# Editing a nanobody against a periplasmic heavy metal sensor

The starting design is a nanobody that lays all three CDR loops against a largely helical bacterial protein, a periplasmic heavy metal sensor. All structures and outcomes here come from computation, not experiment.

Target sequence: MQQQRTIGLKPEQRTTITRAIQEFQTKVLDLQWQMQDETQRLTELLDKPAVDQTAALAQIDKLLAVERDVKRAHIGLLIQIKNNLTADQQARLRQVSSP

Starting design: QVQLVESGGGPVEAGGSLRLSCAASGRTLSIYAMAWFRQAPGKEREFLSVLEWELGSTSIADSVKGRFTMSRDPAKITVYLQMNGLKPEDTAVYYCAALLPQNIFLIGDPSGYDDWGQGTQVTVSS

Backbone model:
Amino acid sequence: MQQQRTIGLKPEQRTTITRAIQEFQTKVLDLQWQMQDETQRLTELLDKPAVDQTAALAQIDKLLAVERDVKRAHIGLLIQIKNNLTADQQARLRQVSSP
Amino acid sequence: QVQLVESGGGPVEAGGSLRLSCAASGRTLSIYAMAWFRQAPGKEREFLSVLEWELGSTSIADSVKGRFTMSRDPAKITVYLQMNGLKPEDTAVYYCAALLPQNIFLIGDPSGYDDWGQGTQVTVSS
């Protein structure tokens, strides 16, 4: 069942939303790798017998920056999709997500 | 891709409660939402609930509203389904699934979910 057609997206809306999703997917893939790398580095710092607190806390800041970028990417995509929909389309989407 | 592992199923008496868990791993940062479905023998998969990951907002199907609640633990990339007042008709395999943004308009449709757990059996005796 194609709920996208039930919502009535016009071709221009599909193109804009598809581009936004593709850009989001590329960005999140990069952030996934960054998250894995920065987590590994924190683990290595914490596994030492004598932990360098300054280095470990700086590494936490790097992880938090990646997490912030992830949230911004998700919320940014949601805003782009919402702003590309009419009020009626947004109402239909809420009905589908609350079966 | 995303790997999903459900747990917490099992036998339970009517009127009882269970809490299902689903842990996600792999390429989890692209997940838009996580959902619970169930499938009783001889029936199609039934949508139960969905949680939009970054906002934490939930929607729940009318058939279980008031009895089932969905929640998350963002530190573990884990969602939960709290099931109260269980009835024999709730007997089913319960599945966790992950929704990617390209399928945002298919939230209630099993065909919109490419990543599924193996399922966990819930059996409610009278």

Numbering runs sequentially along each chain, without an antibody scheme. In CDR1, the binder's L29 rests on target L31, Q32, M35 and V70. CDR2 lies along the helix carrying target K71 to L78, while in CDR3, F105 reaches target Q3, I7, L9, I17 and L93.

Each round edits the best design so far, called the reference. Edited residues always belong to the binder.

## Round 1: P101T, G108Q, D109T

P101 sits against target F24 and L77, G108 grazes target V96, and D109 has no lasting contact. The variant is a poorer predicted binder and is dropped. It cannot be placed reliably, perhaps because replacing proline and glycine reshapes CDR3.

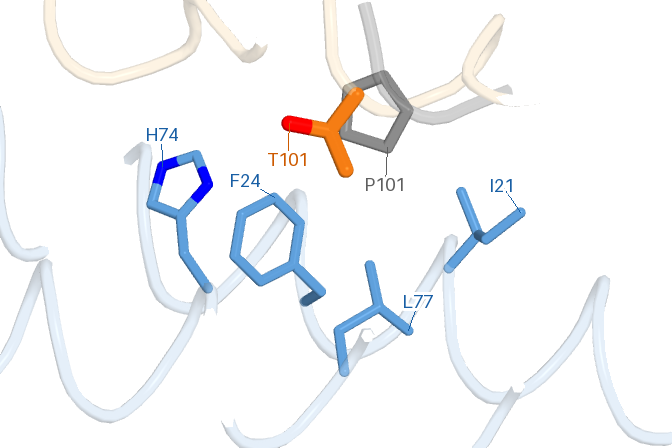
P101T near target I21, F24, H74 and L77, with the old side chain gray, the new one orange and target residues blue. These views use one predicted model apiece and draw its polar contacts as dashes; only those that persist from model to model count as bonds in the text.

## Round 2: Y32F, E54H, S111A

Y32 touches target L78. E54 forms a salt bridge and backbone hydrogen bond with target K71 and leans on target H74. S111 is off the interface.

Predicted binding is about the same, so the reference stays. F32 still meets L78, while H54 keeps the backbone bond and trades the salt bridge for a hydrogen bond to H74. The salt bridge therefore seems replaceable.

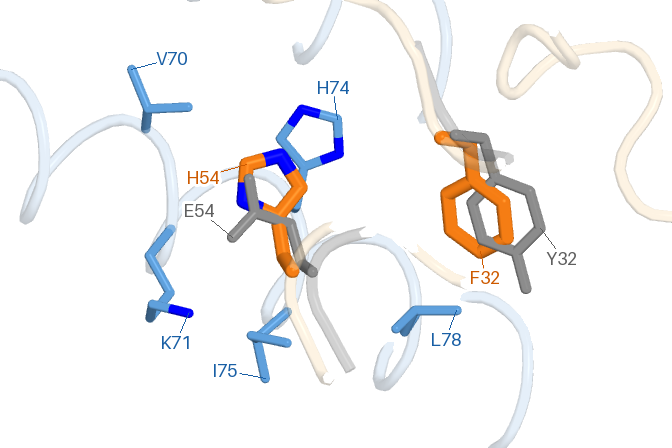
E54H and Y32F with target V70, K71, H74, I75 and L78.

## Round 3: L29W, S59T, F105S

L29 and F105 occupy their largely hydrophobic patches, and S59 brushes target S97. The modelled interaction gets much weaker, and the edits are discarded. No dependable pose emerges. Tryptophan may crowd one patch, or serine may leave the other unfilled.

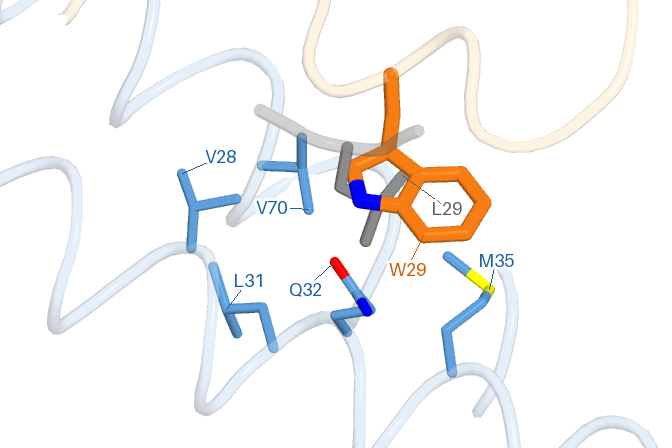
L29W with target V28, L31, Q32, M35 and V70.

## Round 4: S30F, Y32F, E54Y

S30 only skims target F24, V28 and H74, while Y32 meets target L78 and E54 pairs with target K71. This is a better predicted binder and becomes the reference.

F30 covers target Q25, V28 and L29, Y54 lies on target V70, K71 and H74, and F32 keeps L78. The binder's L29 loses its backbone bond to target Q32. Rings burying more helix surface probably outweigh the lost polar contacts, though no edit is isolated.

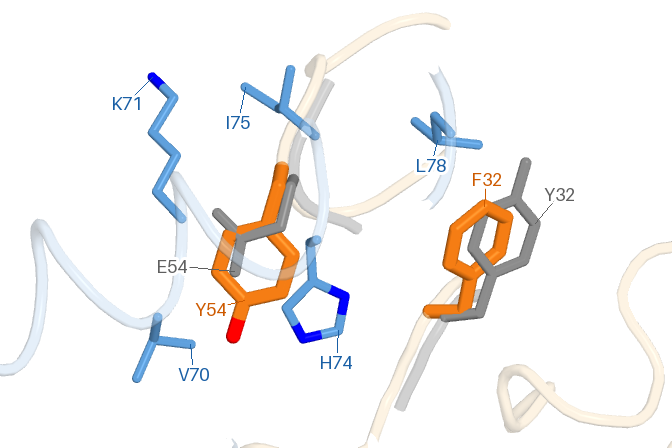
E54Y and Y32F with target V70, K71, H74, I75 and L78.

## Round 5: L29F, I104L, L106Y

The binder's L29 now touches target Q32 and V70, with a backbone bond to target H74. I104 meets target I81, and L106 has no steady partner. The modelled interaction gets stronger, and all three edits are carried forward.

F29 adds target L31 and M35 and restores the backbone bond to Q32. L104 and Y106 touch the target only lightly, and the contacts of binder Q102 with target Q25 and binder I107 with target S97 disappear. Fuller packing by F29 is the likeliest explanation.

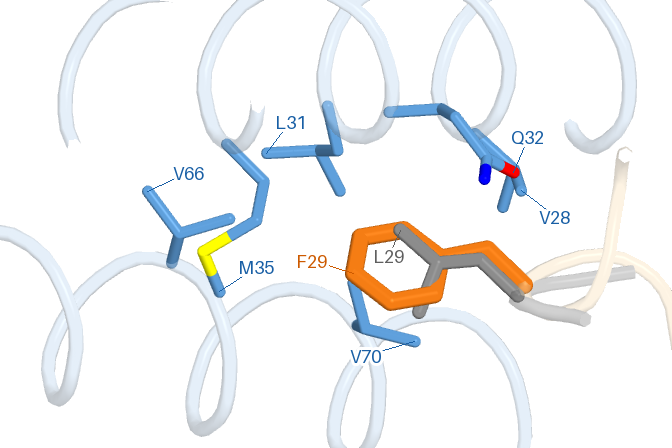
L29F with target V28, L31, Q32, M35, V66 and V70.

## Round 6: F29T, Y54L

F29 spans target L31, Q32, M35 and V70, and Y54 covers target V70, K71 and H74. The result is a far poorer predicted binder and is set aside. Its placement is uncertain, plausibly because two neighbouring rings give way to smaller side chains.

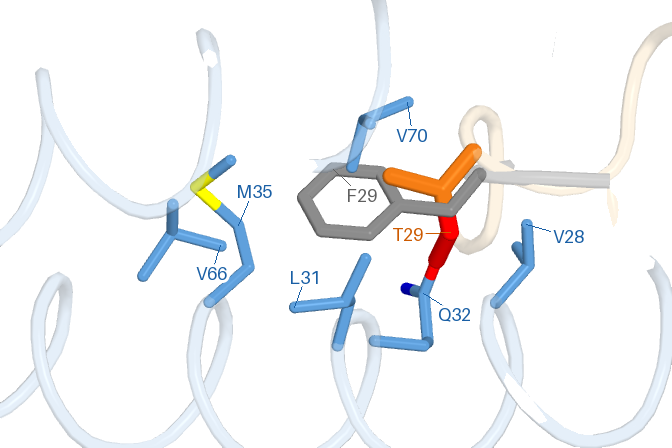
F29T with target V28, L31, Q32, M35, V66 and V70.

## Round 7: F105L, Y106R, G108P

F105 nestles among target Q4, I7, L9, I17, I81 and L93. Y106 grazes target Q4, and G108 has no steady contact. The modelled interaction weakens sharply, so the reference stands. No reliable pose is found. Leucine may underfill the pocket, or proline may distort the loop.

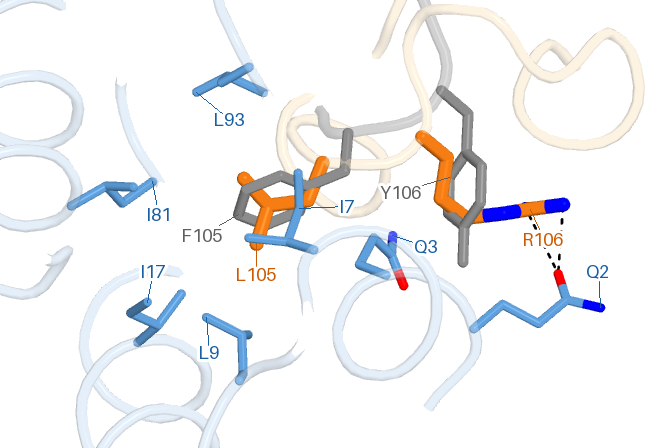
F105L and Y106R with target Q3, I7, L9, I17, I81 and L93.

## Round 8: L104E, Y106H, I107S

L104 lightly touches target L77, L78 and I81, Y106 brushes target Q4, and I107 lacks a regular partner. These edits give a much poorer predicted binder and are dropped. Without a trustworthy pose, one can only suspect that a charge suits this hydrophobic surface badly.

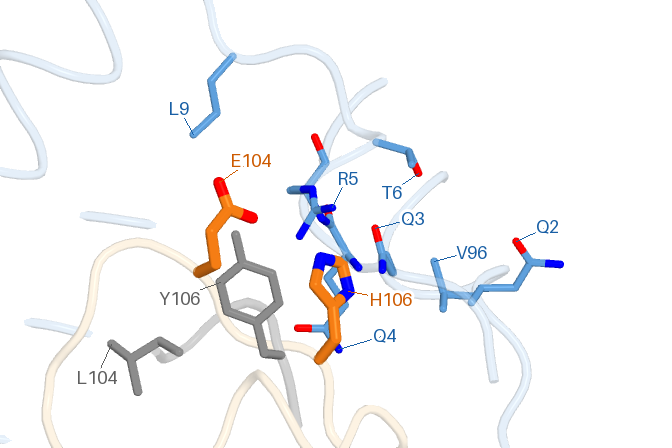
Y106H and L104E, laid onto the earlier design's pose, with target Q2 to T6, L9 and V96.

## Round 9: Y54G, F105D, D109A

Y54 lies on target V70, K71 and H74, F105 fills its pocket, and D109 makes no steady contact. The modelled interaction gets weaker, and the reference is kept.

The binder shifts. D105 hydrogen-bonds to the target backbone from T6 to L9, G54 scarcely reaches target L78, and F29 leaves target L31 and M35 for V28 and H74. The new polar bonds apparently do not repay the loss of two rings.

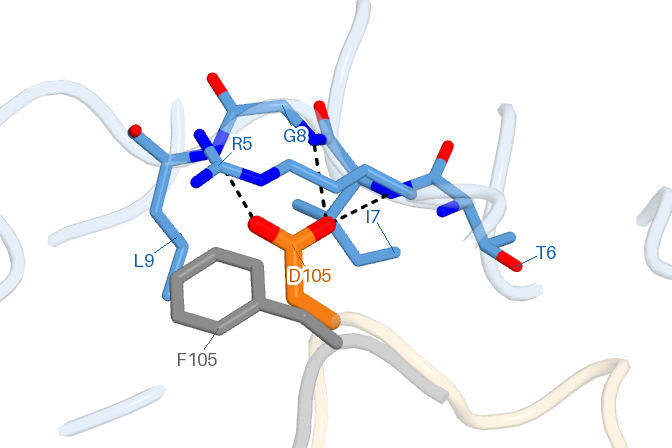
F105D, with the old binder laid onto the new pose, beside target R5, T6, I7, G8 and L9.

## Round 10: F105M, D109G

F105 again starts among target I7, L9, I17, I81 and L93, with D109 off the interface. This pair makes a far poorer predicted binder and is not kept. The pose is unresolved. Flexible methionine may be a poor substitute for a ring, or glycine may loosen CDR3.

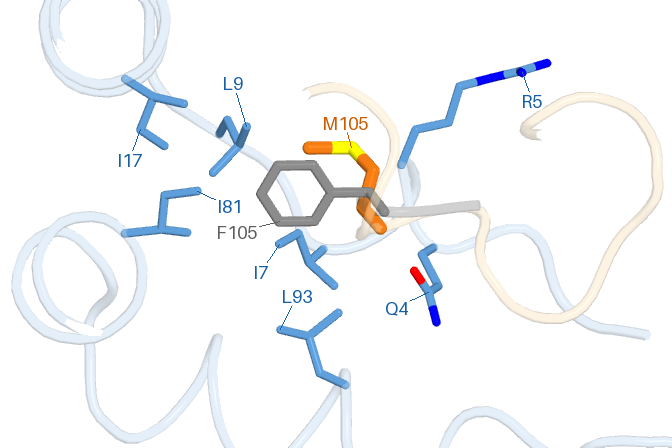
F105M, laid onto the earlier design's pose, with target I7, L9, I17, I81 and L93.

## Round 11: L100G

L100, in CDR3, has no lasting contact with the target. The modelled interaction gets stronger, making this the new reference. G100 has no steady contact either, so the contacts do not explain the gain. Glycine might let the loop settle more comfortably.

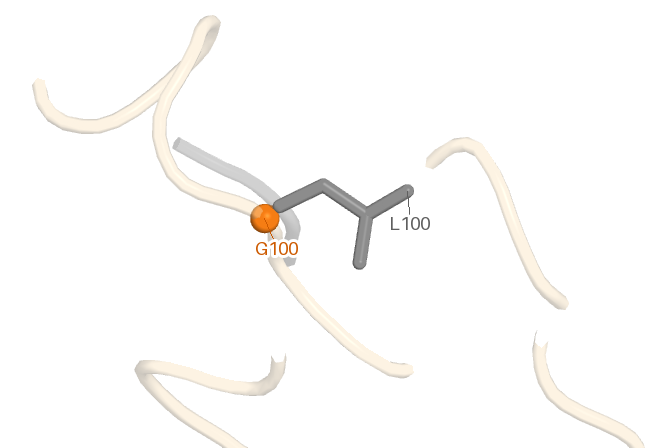
L100G, with no target residue close enough to be drawn.

## Round 12: P110E, D114N

Neither CDR3 residue steadily touches the target. The variant is a much poorer predicted binder and is left behind.

Both positions stay off the interface. Elsewhere, binder I31, L104 and Y106 gain contacts with target H74, L78 and Q3 respectively, while F29 loses target V66 and its backbone bond to target Q32. These mixed changes hardly explain so large a drop.

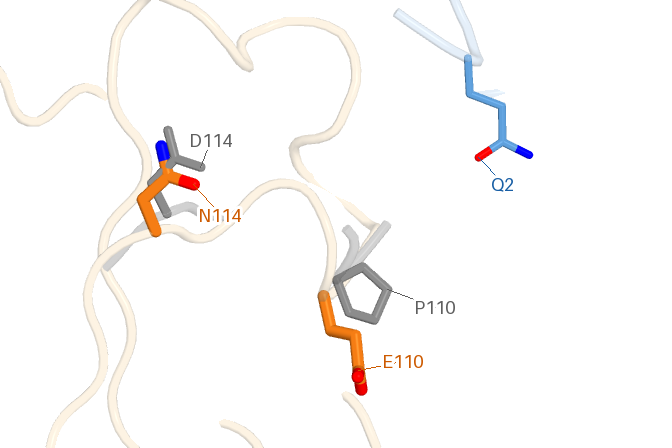
P110E and D114N with target Q2.

## Round 13: F30Y, Y54F

F30 rests on target Q25, V28 and L29, and Y54 on target V70, K71 and H74. The modelled interaction gets far weaker, so the reference holds. Just one hydroxyl is added and one removed, yet no reliable pose remains to show which matters.

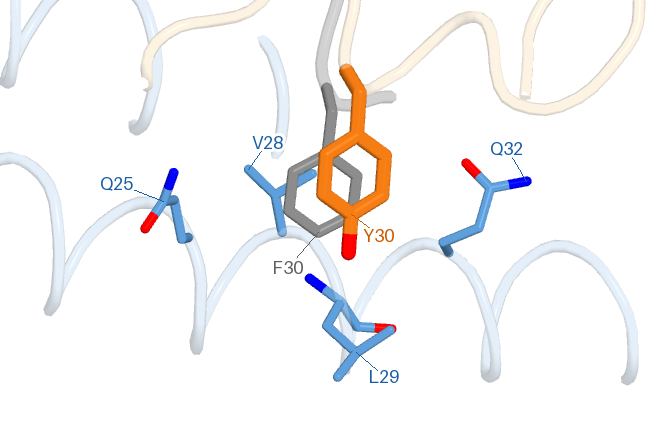
F30Y with target Q25, V28, L29 and Q32.

## Round 14: L55W, S59Q, G108Y

L55 sits against target I75 and L78, S59 has no steady partner, and G108 skims target V96. Out comes a far poorer predicted binder, which is discarded. It cannot be positioned with confidence. All three side chains grow, so crowding is a reasonable guess.

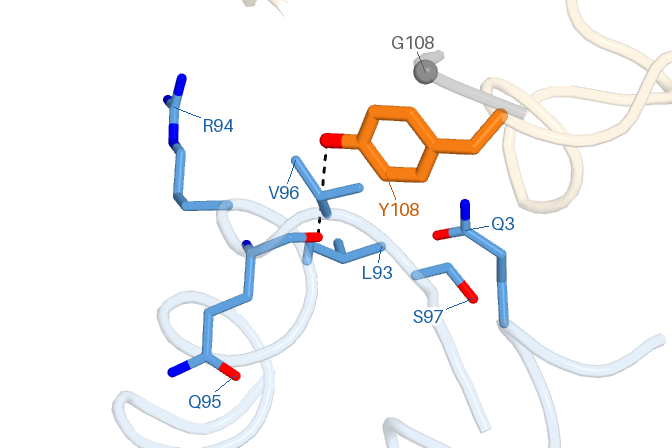
G108Y with target Q3 and L93 to S97.

## Round 15: E52Q

E52, in CDR2, makes no steady target contact. The modelled interaction is essentially unchanged, and the reference stays. Q52 is also off the interface, so this charge seems to matter little here.

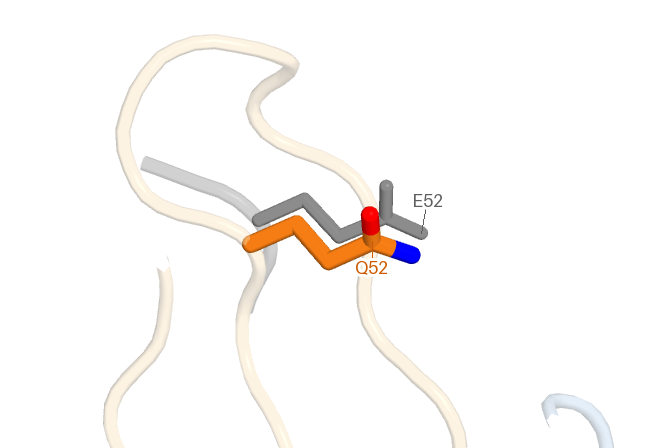
E52Q, with no target residue near enough to be drawn.

## Round 16: E52Q, P110E

Neither E52 nor P110 has a regular target partner. Together the edits yield a better predicted binder, and both are kept.

The new residues remain off the interface, but L104 gains target L78 and F105 gains target I17, suggesting that CDR3 seats differently. Since E52Q alone was neutral, P110E or the pairing probably helps. That casts suspicion on D114N in round 12.

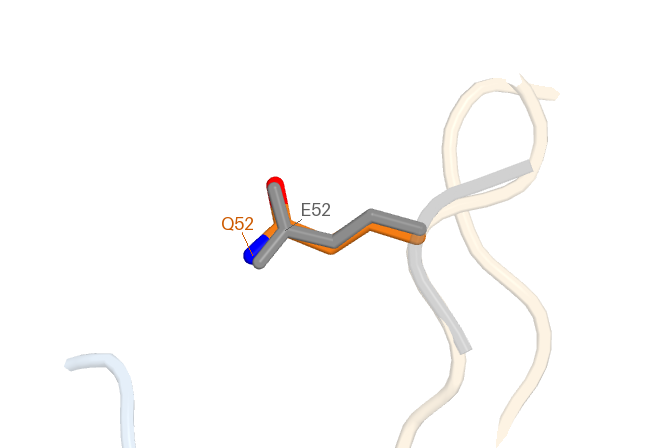
E52Q, with no target residue in drawing range.

## The final design

The round 16 design is the best overall and a far better predicted binder than the start, with a confidently modelled interface. It carries L29F, S30F, Y32F, E52Q, E54Y, L100G, I104L, L106Y and P110E.

Final design: QVQLVESGGGPVEAGGSLRLSCAASGRTFFIFAMAWFRQAPGKEREFLSVLQWYLGSTSIADSVKGRFTMSRDPAKITVYLQMNGLKPEDTAVYYCAALGPQNLFYIGDESGYDDWGQGTQVTVSS

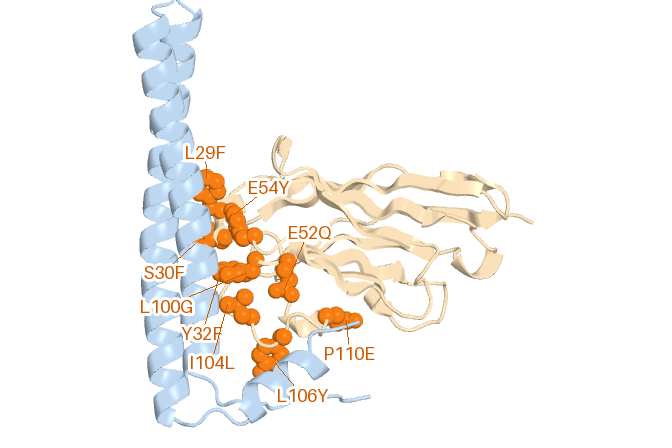
The final complex, with the target pale blue, the binder pale orange and side chains that differ from the start as orange spheres.

## What this target wants

The predictions favor aromatic rings against the target's helices: F29 on target L31, M35, V66 and V70, F30 on target Q25, V28 and L29, F32 on target F24, H74, L77 and L78, and Y54 on target V70, K71 and H74. Hydrophobic L55 and L104 join them around target L78, and P101 rests on target F24.

They also favor keeping F105 among target I7, L9, I17, I81, L85 and L93. Every variant replacing it fared worse, though each carried other edits. Away from the interface, they favor G100 and the pairing of Q52 with E110.

The predictions argue against shrinking the rings, putting charge at 104 or 105, using tryptophan at 29 or 55, and replacing G108, although all of this evidence comes from combined edits. Even the mild pair F30Y and Y54F fared badly, so similar side chains should not be assumed interchangeable.